Antibody Fv variants against thiosulfate dehydrogenase

The target was thiosulfate dehydrogenase from Thermaceae.

Target sequence: MNRPSTLLLVLITTLVFAQPPAPSISTQAQRGMALVLQQCAACHGARLEGRYGPPLSGPHFLGRWGGRGAEELRRYILTRMPLGRAGSLSQEQTLDLLAYLLQANGVLHAETLNLEALPKLVLPRP

Starting Fv: VH: QVQLVQSGAEVKKPGASVKVSCKASGYTFIRYFIHWVRQAPGQGLEWMGYIGPVFSITKYNEKFKGKATMTSDTSASTAYMELSSLRSDDTAVYYCARSSWDTEGFDYWGQGTTVTVSS VL: DIVMTQSPSTLSASVGDRVTITCKASQSISDYFAWYQQKPGKAPKLLISDATSLESGVPSRFSGSGSGTEFTLTISSLQPDDFATYFCQQYYEYPFTFGQGTKLEIK

All structures and binding effects here were predicted by computation, not measured in a lab.

The first variant changed Y to F at heavy position 50 and Y to W at light position 32, numbering each chain sequentially. Heavy Y50 had grazed target L83, and light Y32 had hydrogen bonded to target E72. With these changes, predicted binding appeared enhanced, and this became the current lead. Heavy F50 packed against target L83, while light W32 kept the hydrogen bond and lay against target W65, E72 and Y76. Better nonpolar packing at either site could explain the gain.

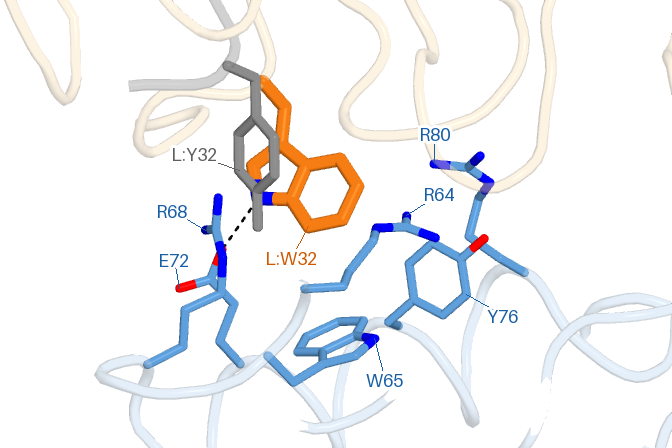
Light Y to W at position 32 near target W65, E72 and Y76, with the old side chain gray, the new one orange and target residues blue. Throughout, dashed lines are the polar contacts of just the one model drawn; some don't hold up in repeat predictions, and the text doesn't count them.

Next came W to L at heavy position 101 and E to N at heavy position 104. The tryptophan had contacted target G53, P54, M81 and L83, with a backbone hydrogen bond to R64, and the glutamate had formed salt bridges with target R64 and R80. Following these changes, predicted binding was greatly reduced. No reliable pose emerged, but losing both the broad ring and the charge probably removed too much support.

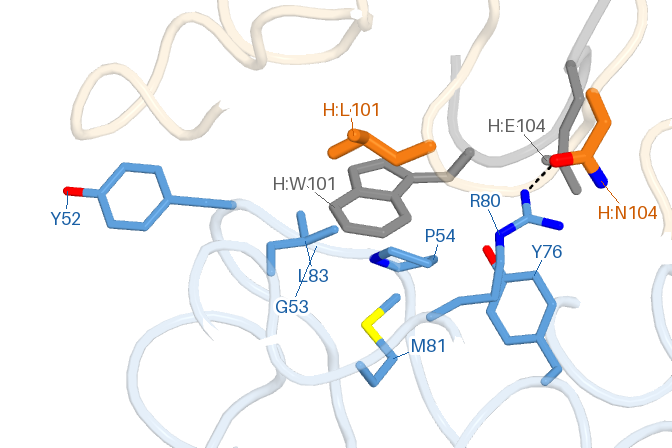
Heavy W to L at position 101 and E to N at position 104, near target P54, R80, M81 and L83.

Another variant paired D to R at heavy position 102 with Y to F at light position 92. The aspartate had hydrogen bonded to target H60, and the tyrosine had packed and hydrogen bonded with target R75. Computed affinity decreased sharply relative to the current lead. Heavy R102 only brushed target R64, while light F92 stayed against target R75 and made a backbone hydrogen bond to R80. The lost side-chain bonds, or a positive charge beside a target arginine, may have been responsible.

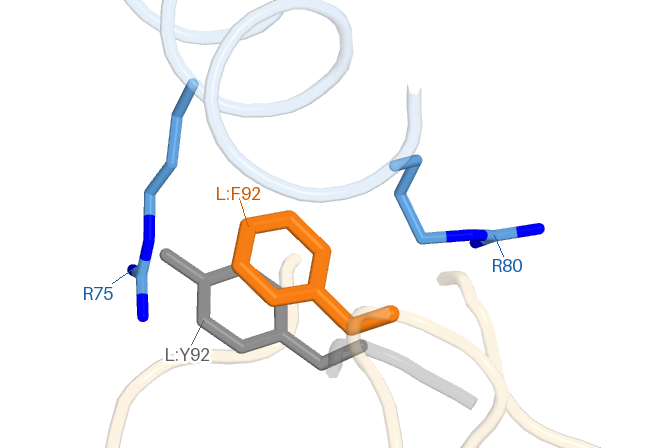
Light Y to F at position 92, near target R75 and R80.

V to L at heavy position 54 was tried with D to G at heavy position 102. The valine had rested on target Y52, and the aspartate had bonded to target H60. The predicted effect was strongly unfavorable for binding. The complex could not be modelled with confidence, so contacts offered no explanation, though glycine may have loosened CDR-H3 besides giving up the hydrogen bond.

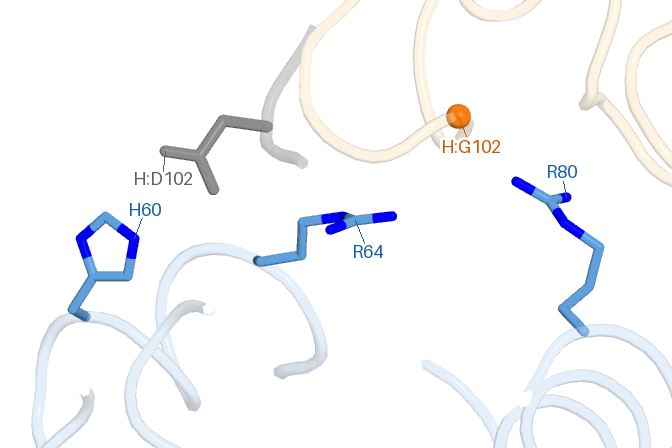
Heavy D to G at position 102, laid onto the earlier design's pose, near target H60, R64 and R80.

Then came W to F at heavy position 101 and E to D at heavy position 104, replacing the ring on target G53, P54, M81 and L83 and the acid bridging target R64 and R80. Given these changes, the variant was expected to fall short of the current lead in binding. Heavy F101 touched target Y52, G53 and P54 but no longer M81 or L83, and heavy D104 bridged only to target R80. The chemistry was conserved, but the smaller side chains seemed to lack reach.

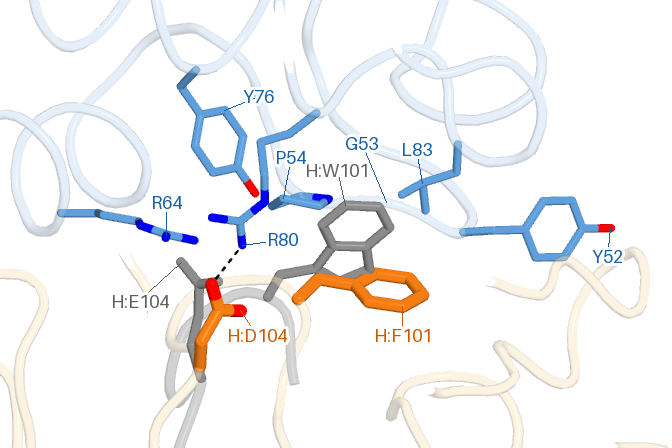
Heavy W to F at position 101 and E to D at position 104, near target Y52, P54, R64 and R80.

The next changes were I to F at heavy position 30, which had touched target Y52, and W to M at light position 32, which had engaged target W65, E72 and Y76. They made for a worse predicted binder. Heavy F30 found no stable contact, and light M32 kept target W65 and Y76 but lost E72. Methionine lacks the hydrogen bond donor that tyrosine and tryptophan offered here, which may have contributed.

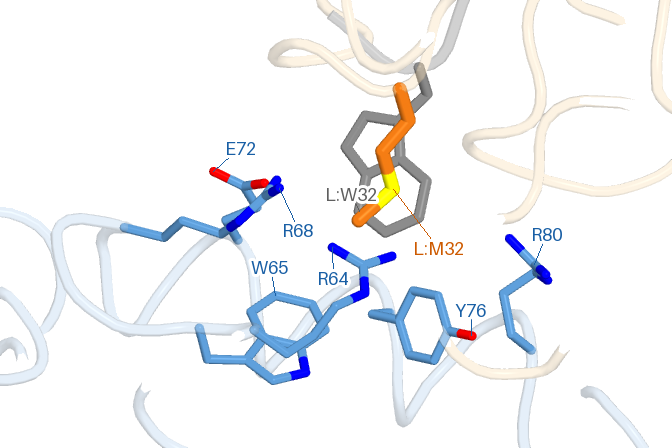
Light W to M at position 32, near target W65, E72 and Y76.

T to D at heavy position 28 was combined with G to Y at heavy position 52. Neither old residue had made a lasting target contact. In the presence of these changes, modelled binding appeared greatly enhanced, and both were carried forward in the current lead. Heavy D28 still had no stable partner, but heavy Y52 hydrogen bonded to the backbone of target Y52 and packed against target L83. The ring plausibly filled unused space, although neither change was tested alone.

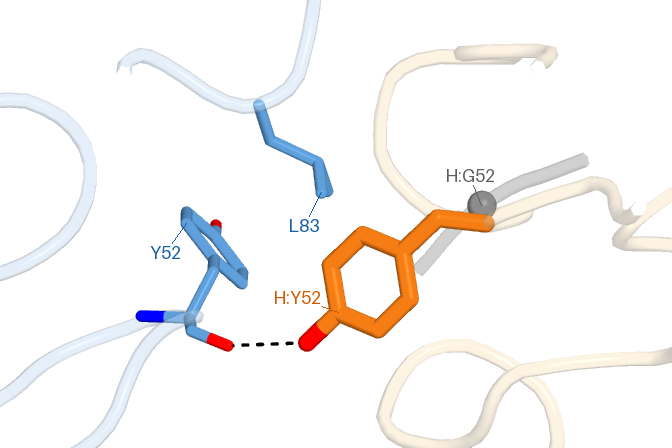
Heavy G to Y at position 52, near target Y52 and L83.

The following variant had I to T at heavy position 30 and F to A at heavy position 33. The isoleucine now only skimmed target Y52, while the phenylalanine sat against target L83. After these changes, predicted binding was reduced. Heavy T30 contacted target Y52, and heavy E104 gained a hydrogen bond to target Y76, but heavy A33 fell out of contact. Heavy F50, I57 and W101 also lost their packing with target L83, G84 and M81 respectively, suggesting that the ring had supported its neighbors.

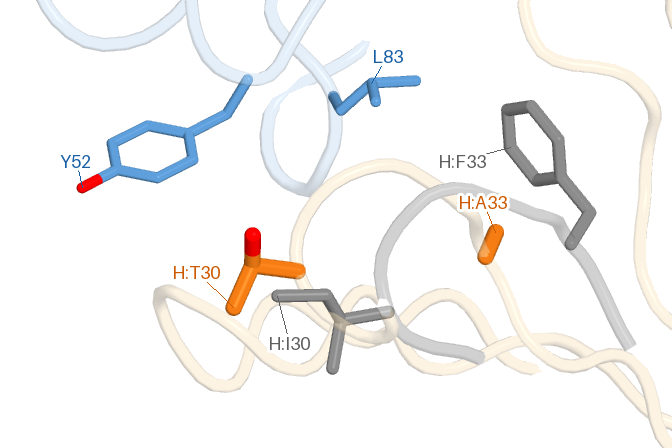
Heavy I to T at position 30 and F to A at position 33, near target Y52 and L83.

Y to I at heavy position 52 came with Y to D at light position 91. The heavy tyrosine had engaged target L83 and the backbone of target Y52, and the light one had bonded through its own backbone to target R80. Predicted affinity fell far below that of the current lead. Light D91 kept its bond, but heavy I52 retained only the packing. Heavy F50, I57 and D102 lost target L83, G84 and H60 respectively, while light D50 gained a salt bridge to target R68 and light Y92 a backbone bond to target R80. The heavy-chain losses probably outweighed those gains.

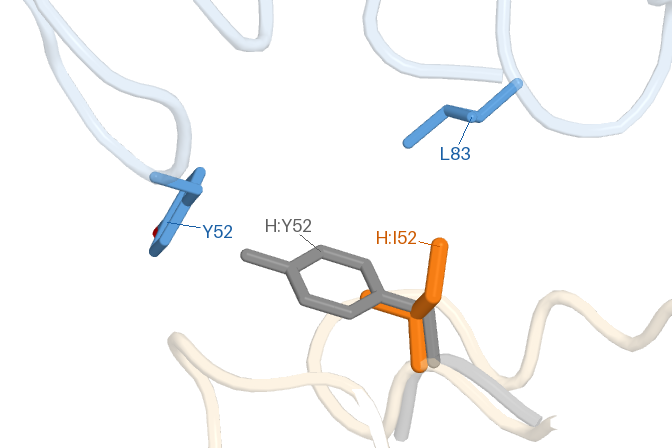
Heavy Y to I at position 52, near target Y52 and L83.

Next were V to M at heavy position 54, which lay against target Y52, and D to N at light position 50, which lightly touched target R64. The computed effect on binding was unfavorable. Heavy M54 still met target Y52, and light N50 had no persistent contact. These small differences explained little, though removing an acid near target arginines may have mattered.

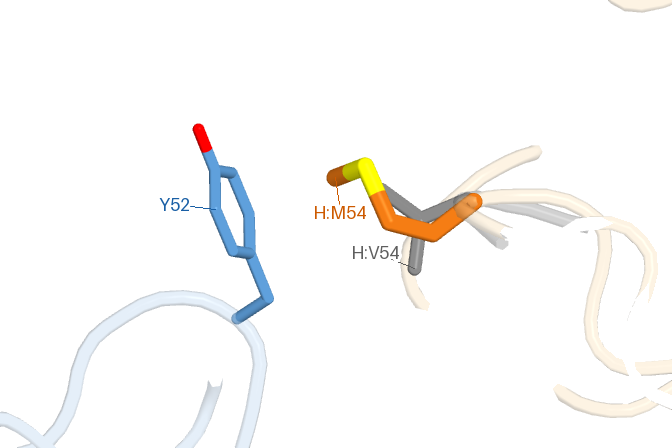
Heavy V to M at position 54, near target Y52.

Another variant changed S to K at light position 30 and Y to D at light position 92. The serine had hydrogen bonded to target E72, and the tyrosine had bonded and packed with target R75. With this pair, binding was expected to trail the current lead. Light D92 formed a salt bridge with target R75, but light K30, resting on target E72, put a like charge near that arginine. Heavy I57 also lost target G84. The bridge apparently could not offset the repulsion and lost contacts.

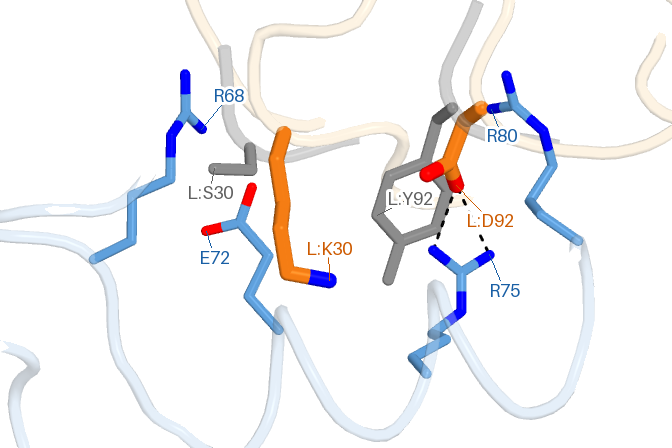
Light S to K at position 30 and Y to D at position 92, near target E72 and R75.

D to T at heavy position 102 and S to E at light position 30 replaced the hydrogen bond partners of target H60 and E72 respectively. Against the target, this made for a worse predicted binder. Heavy T102 merely grazed target R64, light E30 pressed against the similarly charged target E72, and heavy I57 lost target G84. Missing hydrogen bonds and repulsion between the acids were the likely costs.

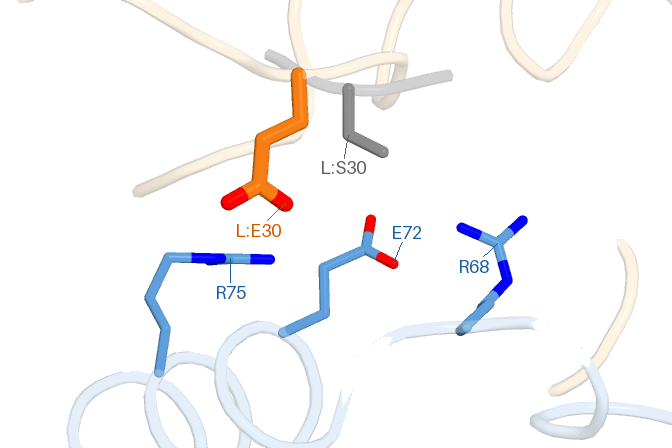
Light S to E at position 30, near target R68, E72 and R75.

F to K at heavy position 55 was paired with Y to F at light position 92. The phenylalanine had covered target C43 and Y52, and the tyrosine had bonded and packed with target R75. With these changes present, predicted binding appeared essentially unaffected, and the current lead stayed. Heavy K55 still packed against target Y52, and light F92 against target R75. Light W32 gained target R68, while heavy I57 lost target G84. The hydroxyl thus looked dispensable, pointing to heavy R102 as the likelier problem in the earlier variant with light F92.

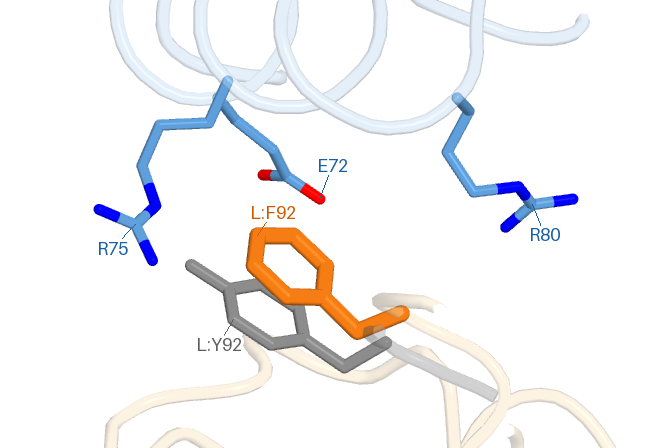
Light Y to F at position 92, near target E72, R75 and R80.

Y to D at heavy position 52 was tried with V to I at heavy position 54. The tyrosine had bonded to the backbone of target Y52 and touched target L83, and the valine had leaned on target Y52. Following these changes, modelled binding was greatly reduced. Both new residues kept the packing, but the hydrogen bond vanished and heavy W101 lost target G53. Like isoleucine at heavy position 52, aspartate probably could not replace tyrosine's reach and hydrogen bond donor.

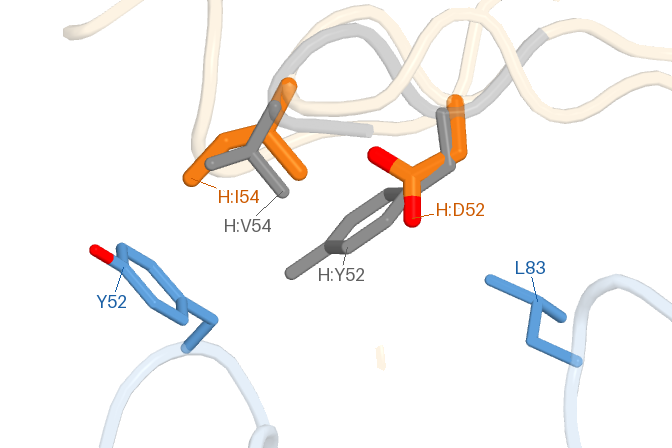
Heavy Y to D at position 52 and V to I at position 54, near target Y52 and L83.

The best design overall carried T to D at heavy position 28, Y to F at heavy position 50, G to Y at heavy position 52 and Y to W at light position 32. It was predicted to bind far better than the start, with a confidently modelled interface.

Final Fv: VH: QVQLVQSGAEVKKPGASVKVSCKASGYDFIRYFIHWVRQAPGQGLEWMGFIYPVFSITKYNEKFKGKATMTSDTSASTAYMELSSLRSDDTAVYYCARSSWDTEGFDYWGQGTTVTVSS VL: DIVMTQSPSTLSASVGDRVTITCKASQSISDWFAWYQQKPGKAPKLLISDATSLESGVPSRFSGSGSGTEFTLTISSLQPDDFATYFCQQYYEYPFTFGQGTKLEIK

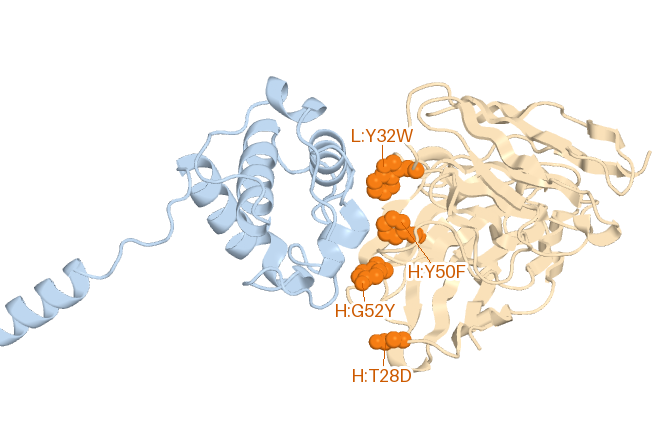
The whole final complex, with the target pale blue, the binder pale orange and side chains that differ from the start as orange spheres.

The predictions favored an aromatic cluster around target L83, made of heavy F33, F50, Y52 and W101, with the tyrosine also bonding to the target backbone and heavy V54 resting on target Y52. They favored light W32 against target W65, E72 and Y76, heavy E104 spanning target R64 and R80, and hydrogen bonds from heavy D102 to target H60 and from light S30 to target E72. Heavy position 55 and light position 92 tolerated lysine and phenylalanine together. Because changes came in pairs, individual roles remained inferences, but the predictions argued against shrinking the central aromatics, shortening or removing the CDR-H3 acids, and adding like charges beside target R64, E72 or R75.